User: What surface does this 84-residue minibinder cover on its target, a bacterial LysR substrate-binding domain-containing protein?

Target: MSLPVEAPLLQTESLYGDRLVAVVPPGHPLAQAREVTVMQLAAEPLILGERGGNRRRIIDLFFEHAGVRPHVAMELNRDEAIKKMVEVGLGVGILPWLTVQREVHAGLLRALPIRGLKSRWELGVAYRKEDTPSEPLRAFLELCRAYLGKGGERRRVAARRS

Starting binder: GKDLIAEMAENKKVVENDEPFEMLESAFEERLKKDDNLSEEERKRRVKEFMELLYELIEKGEIALYQRDEDGNVTVYLPKKKKQ

Predicted complex (target, then binder):
């Protein structure tokens, strides 16, 4: 417990990441919500990936820990198929945000945060916090910030176009 | 003392794995594709330079690539590929 997991001398920058979101068609009653709960999801016909993967394990444990049994209407092994079935109104999906962001931007789907689901992951870099970092480190970090900095879910527009 | 990877190994899982590096390489290349003024050759060259800089910094112990998973566990990655 007293392990120094985040040493005060280290600085980190997240470069890439994702998390699971609930995916519904735009006309779905849940589409107007700010987030969805485990109980709301359990009441919906779910379209999920097949068992055996870490993603499906995370989802199954989420329902198990809440003490509810979901209604899994379909199990499909391709995210593109899941998206299509959700688009046509056959159920609610649980998918990575990056997988669905194009359809959400196009208005074909709505993506909603899932309350209490721990599914966030990130890929980043760590380096020592120094007053004058080396020239190669400075150059590398500038490239990361120019092209990757909000490359996960938060800011695509950080990359400037002239 | 100044080897960042050795210091982090005291407190974090360290794994040799090329996949996170390939993921970062692809992400960087995809962002460069949005620049209408870059040829495919120039894009590939810049991706190569970016990745070589990363590998150099890791070798010098100045930077570490990490992943934080869904449970908050942190893994530090090293490339499997040897540079000659």
């Amino acid at each position: 417990m007293s392990l120094p997991v985040e040493a005060p001398l280290l600085q980190t920058e997240s470069l890439y990441g994702d998390r699971l979101v609930a995916v519904v068609p735009p006309g779905h009653p849940l589409a107007q919500a700010r987030e969805v709960t485990v109980m709301q999801l359990a009441a919906e016909p779910l379209i999920l990936g097949e068992r055996g993967g870490n993603r499906r394990r995370i989802i199954d444990l989420f329902f198990e820990h809440a003490g509810v049994r979901p209604h899994v209407a379909m199990e499909l092994n391709r995210d593109e198929a899941i998206k299509k079935m959700v688009e046509v109104g056959l159920g609610v999906g649980i998918l990575p945000w990056l997988t669905v962001q194009r359809e959400v931007h196009a208005g074909l789907l709505r993506a909603l945060p899932i309350r209490g689901l721990k599914s966030r992951w990130e890929l980043g870099v760590a380096y020592r916090k120094e007053d004058t970092p080396s020239e190669p480190l400075r150059a590398f970090l500038e490239l990361c910030r120019a092209y990757l900095g909000k490359g996960g879910e938060r800011r695509r527009v950080a990359a400037r176009r002239s | 003392g100044k080897d960042l990877i050795a210091e982090m190994a005291e407190n974090k899982k360290v794994v040799e794995n090329d996949e996170p590096f390939e993921m970062l390489e692809s992400a960087f290349e995809e962002r460069l594709k949005k620049d209408d003024n870059l040829s495919e050759e120039e894009r590939k060259r810049r991706v190569k330079e970016f990745m070589e800089l990363l590998y150099e910094l890791i070798e010098k112990g100045e930077i570490a690539l990490y992943q934080r998973d869904e449970d908050g566990n942190v893994t530090v990655y090293l490339p499997k590929k040897k540079k000659q």

Reply: It pairs a strand with the target's E122 to A126 stretch and lays helices over a hydrophobic patch including L15, Y16, F140 and Y147. All structures and binding effects here are computed, not measured.

User: Is E7→A/L54→A something I'd regret ordering, binding-wise?

Reply: Not really; predicted binding is about the same. Binder position 7 loses its salt bridge to target R128, while the smaller A54 still meets target F140. Neither original side chain seems essential. The parent sequence stays.

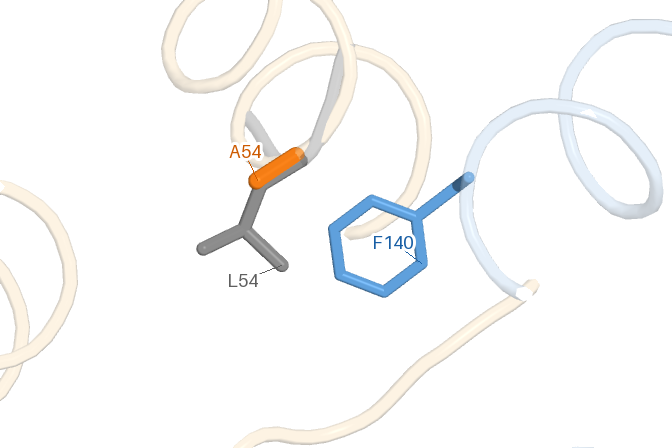
L54→A beside target F140, with the old side chain gray, the new one orange and target residues blue. Here and below, any dashes link polar atoms that lie close in one sampled model; a bond that most other predictions lack is treated as absent in the text.

User: Is this binder improved by L24→M?

Reply: It appears not; modelled binding hardly changes. In the binder's second helix, leucine touches target L15, and flexible methionine also reaches L123 and L148. The extra reach brings no clear benefit, so leucine stays.

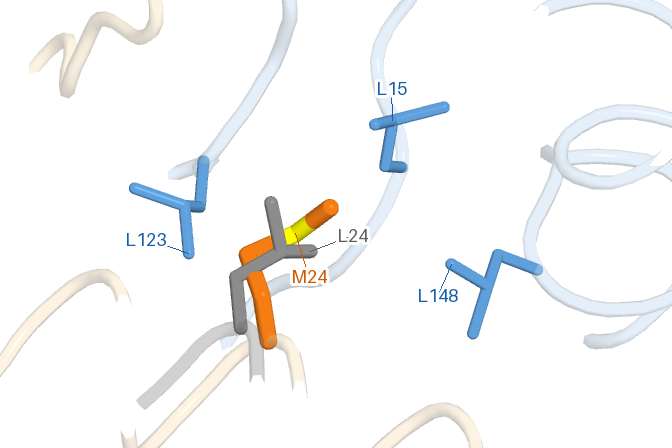
L24→M with target L15, L123 and L148.

User: If L57→N/R68→K were adopted, would it be worth keeping for binding purposes?

Reply: Not especially; predicted binding barely moves. Binder L57 rests against target P136, L137 and F140; asparagine trades some of that contact for hydrogen bonds to the P136 and L137 backbone. Binder K68 keeps the backbone pairing with target E122 but loses the salt bridge. Neither is kept.

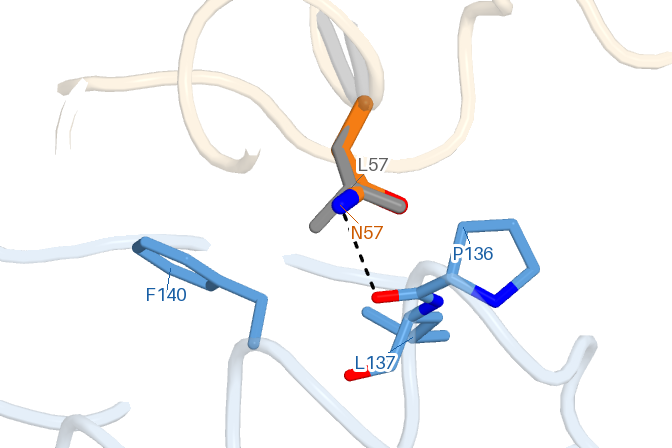
L57→N with target P136, L137 and F140.

User: Is binding gained or reduced with F28→M/L54→I?

Reply: Neither, by prediction. Binder M28 still meets target Y147 and L148, and I54 still meets F140. These hydrophobic substitutes seem to do similar jobs, and the parent sequence stands.

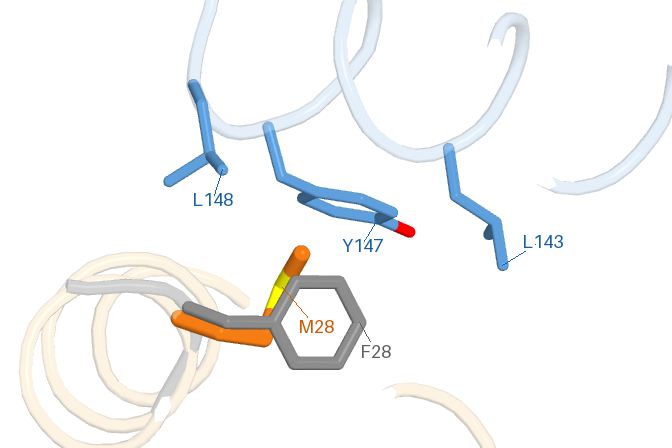
F28→M with target L143, Y147 and L148.

User: Would I regret ordering N11→G/D35→E?

Reply: Not really; expected binding is much the same. Neither original residue holds a steady contact with the target. Afterwards, binder E35 grazes target Y147 from a loop, and binder D36 hydrogen-bonds to it. These mutations are dropped too.

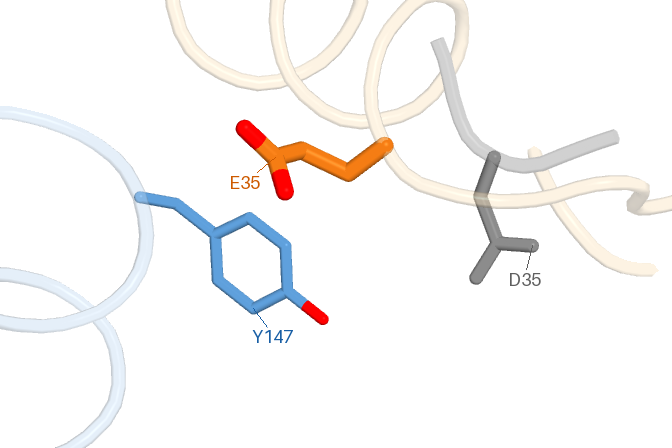
D35→E beside target Y147.

User: Does E30→L improve the binder?

Reply: It appears so; predicted binding improves. The glutamate in the binder's second helix makes no lasting contact, whereas leucine brushes target L98 and Q101. Elsewhere, binder E19 gains a salt bridge to target R55. Leucine's light touch explains little alone, so the helix may be settling differently. This becomes the parent sequence.

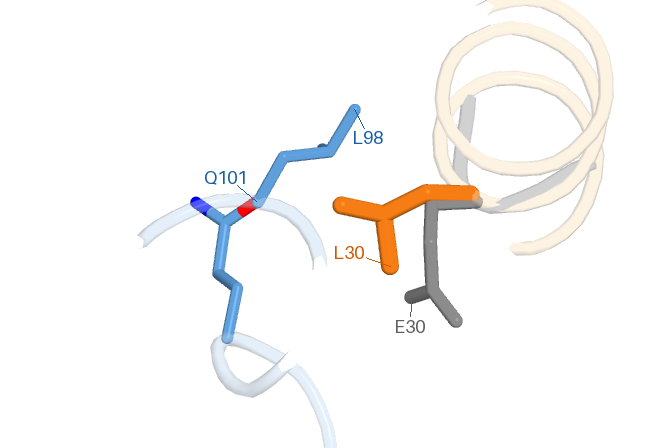
E30→L with target L98 and Q101.

User: Would M8→T/Y66→S be worth keeping?

Reply: Not especially; computed binding barely changes. Binder T8 still touches target A126. Serine at strand position 66 gives up the ring's contacts with target T12, G124 and V125 but retains the backbone hydrogen bond to G124, suggesting the pairing matters more than the ring. Neither is carried forward.

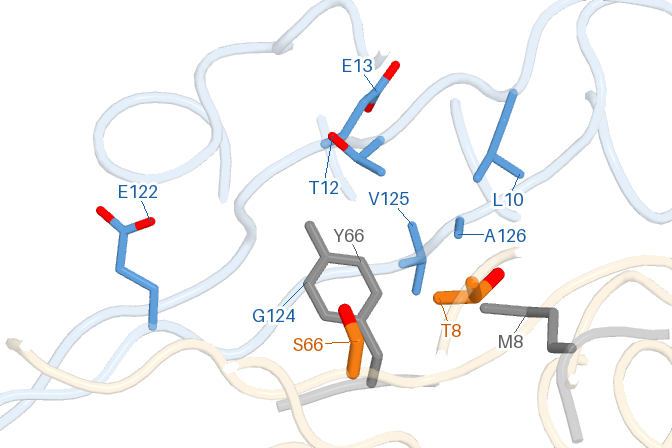
Y66→S and M8→T with target residues including T12, G124, V125 and A126.

User: Is binding gained or reduced with M23→D/F28→Y?

Reply: Gained, in the prediction. Binder M23 lies against target Y16 and W121; aspartate instead makes a backbone hydrogen bond with Y16 and a salt bridge to R55, despite the target's negative D79 nearby. Binder Y28 keeps target Y147 and regains L148. The charge pairing is a plausible cause, but the mutations arrive together. Both enter the parent sequence.

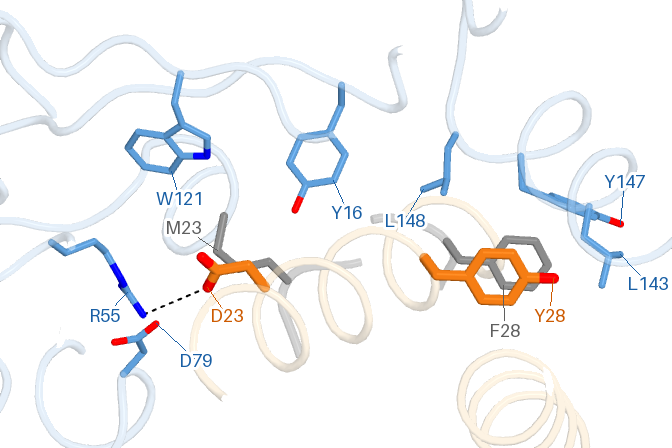
M23→D and F28→Y with target residues including Y16, R55, D79, Y147 and L148.

User: Is E19→W/L32→V an order I'd regret?

Reply: Probably; predicted binding gets worse. Binder E19 hydrogen-bonds to the backbone of target N54 and R55 and pairs with R55's charge. Tryptophan only skims target G53, and binder D23 loses its R55 bridge too. Binder V32 still touches target Y147, so position 19 is the likelier cause. The variant is discarded.

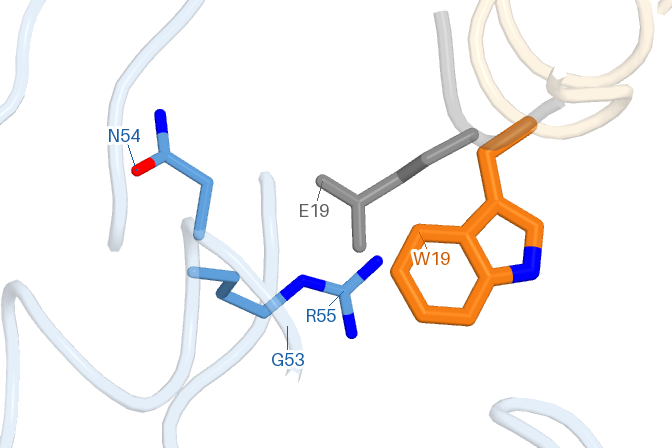
E19→W with target G53, N54 and R55.

User: Is the binder improved by E19→Q?

Reply: It appears not; modelled binding worsens. Glutamine is nearly glutamate's shape but uncharged, and it holds no steady target contact. Binder D23 also lets go of target Y16 and R55. This lone mutation suggests the negative charge anchors this end of the helix, so E19 stays.

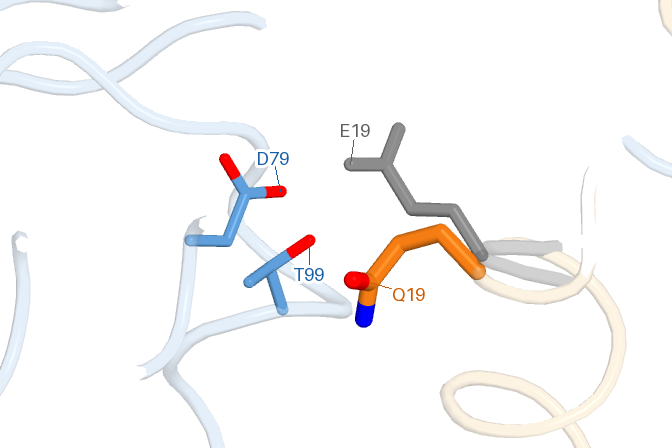
E19→Q with target D79 and T99.

User: If D3→E/S26→L/R31→E were adopted, would it be worth keeping?

Reply: Yes, predicted binding improves with it. Binder position 3 only grazes target R128 either way. L26 reaches target T99 where serine had no stable contact, and binder L30 now rests on target L98. Binder E31 stays against target Y147 but loses arginine's hydrogen bonds to the Y147 and L148 backbone. Broader hydrophobic contact may explain the gain, though no mutation is isolated. All three join the parent sequence.

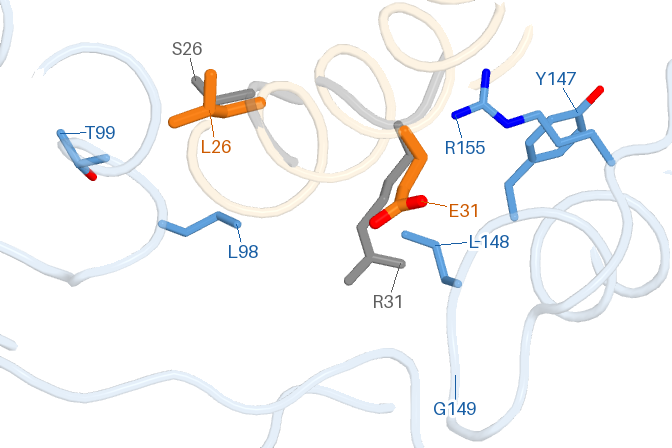
R31→E and S26→L with target residues including L98, T99, Y147 and L148.

User: Is binding gained or reduced with L24→M/L54→F?

Reply: Reduced, by prediction. Binder M24 keeps target L15 and reaches L148, but loses L123 and the backbone hydrogen bond to Y16. Binder F54 touches target V125 as well as F140, while binder L65 loses target L123. Methionine alone is neutral in an earlier parent sequence, so the bulky ring may be crowding the interface, though that is uncertain. Neither is kept.

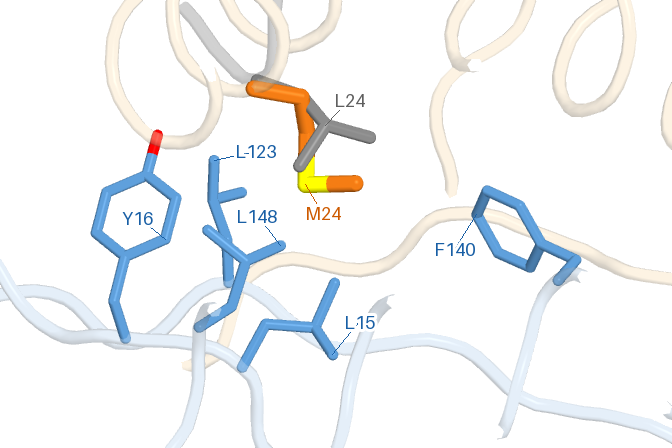
L24→M with target L15, Y16, L123, F140 and L148.

User: Would I regret ordering M8→L/E70→T?

Reply: Probably; expected binding declines. Binder position 8 leaves target A126 and only brushes L10. In a binder loop, T70 keeps its backbone pairing with target R120 but loses glutamate's additional hydrogen bond there. Binder E19 also loses its hold on the target's N54 and R55 backbone. Any of these could contribute, and the parent sequence stands.

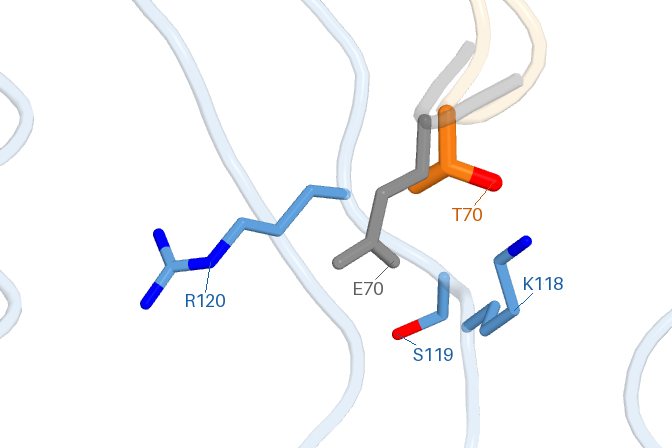
E70→T with target K118, S119 and R120.

User: Does A64→Y improve this binder?

Reply: It appears not; predicted binding is about level. This binder strand position keeps its backbone pairing with target A126, and the ring adds contact there, while binder E7 loses its bridge to target R128. There seems to be room for bulk but no reward, so alanine stays.

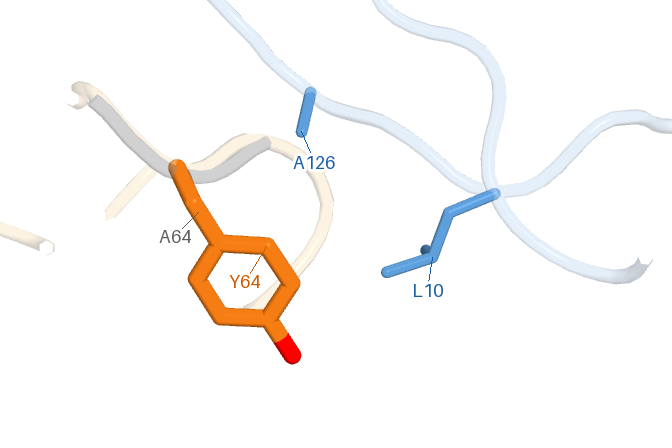
A64→Y with target L10 and A126.

User: Would L32→P/D69→E be worth keeping?

Reply: No, computed binding declines with it. Binder L32 leans on target Y147; proline loses that contact and may distort the helix. Binder position 69 goes from grazing target R120 to a hydrogen bond with N54 and a salt bridge with R57, but binder E19 loses its bonds to the N54 and R55 backbone. Either mutation could be responsible, and neither is kept.

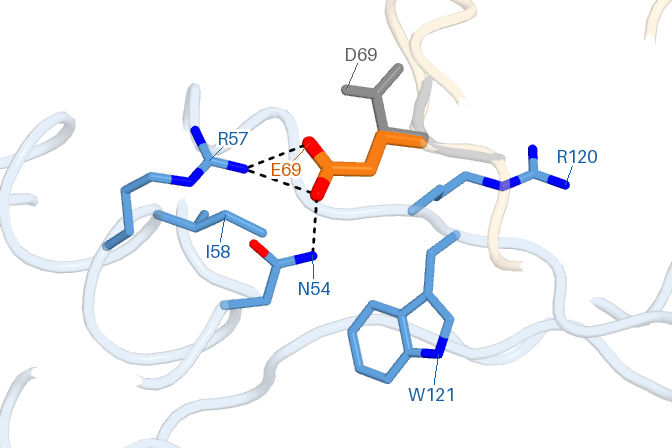
D69→E with target residues including N54, R57 and R120.

User: Which design comes out best overall?

Reply: The one carrying D3→E/M23→D/S26→L/F28→Y/E30→L/R31→E, which is predicted to bind far better than the start.

Its sequence: GKELIAEMAENKKVVENDEPFEDLELAYELELKKDDNLSEEERKRRVKEFMELLYELIEKGEIALYQRDEDGNVTVYLPKKKKQ

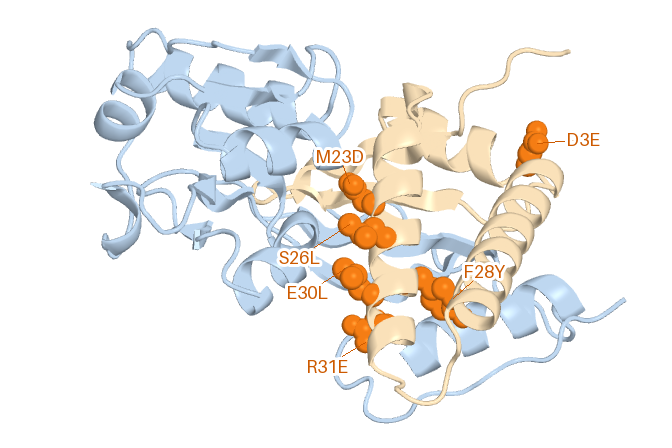
The whole final complex, with the target pale blue, the binder pale orange and side chains that differ from the start as orange spheres.

User: What does this target want from a binder?

Reply: The predictions favor negative charge facing target R55, most clearly from binder E19, with D23 alongside. They favor leucines at binder 26 and 30, toward target T99 and L98, though only L30 is tested alone.

Binder 64, 66 and 68 pair with the target strand through their backbones and tolerate the side-chain changes tried. Hydrophobic binder residues 50, 53, 54, 57 and 63 cover target F140 and its neighbors, L24 meets L15, and Y28 and L32 meet Y147. Reshuffling such side chains brings no clear gain by itself.

Above all, the predictions argue against removing the charge at binder 19 or loosening its hold on the target's N54 and R55 backbone. Phenylalanine at binder 54, proline at 32 and the M8→L/E70→T pair also merit caution, although those individual mutations are never isolated.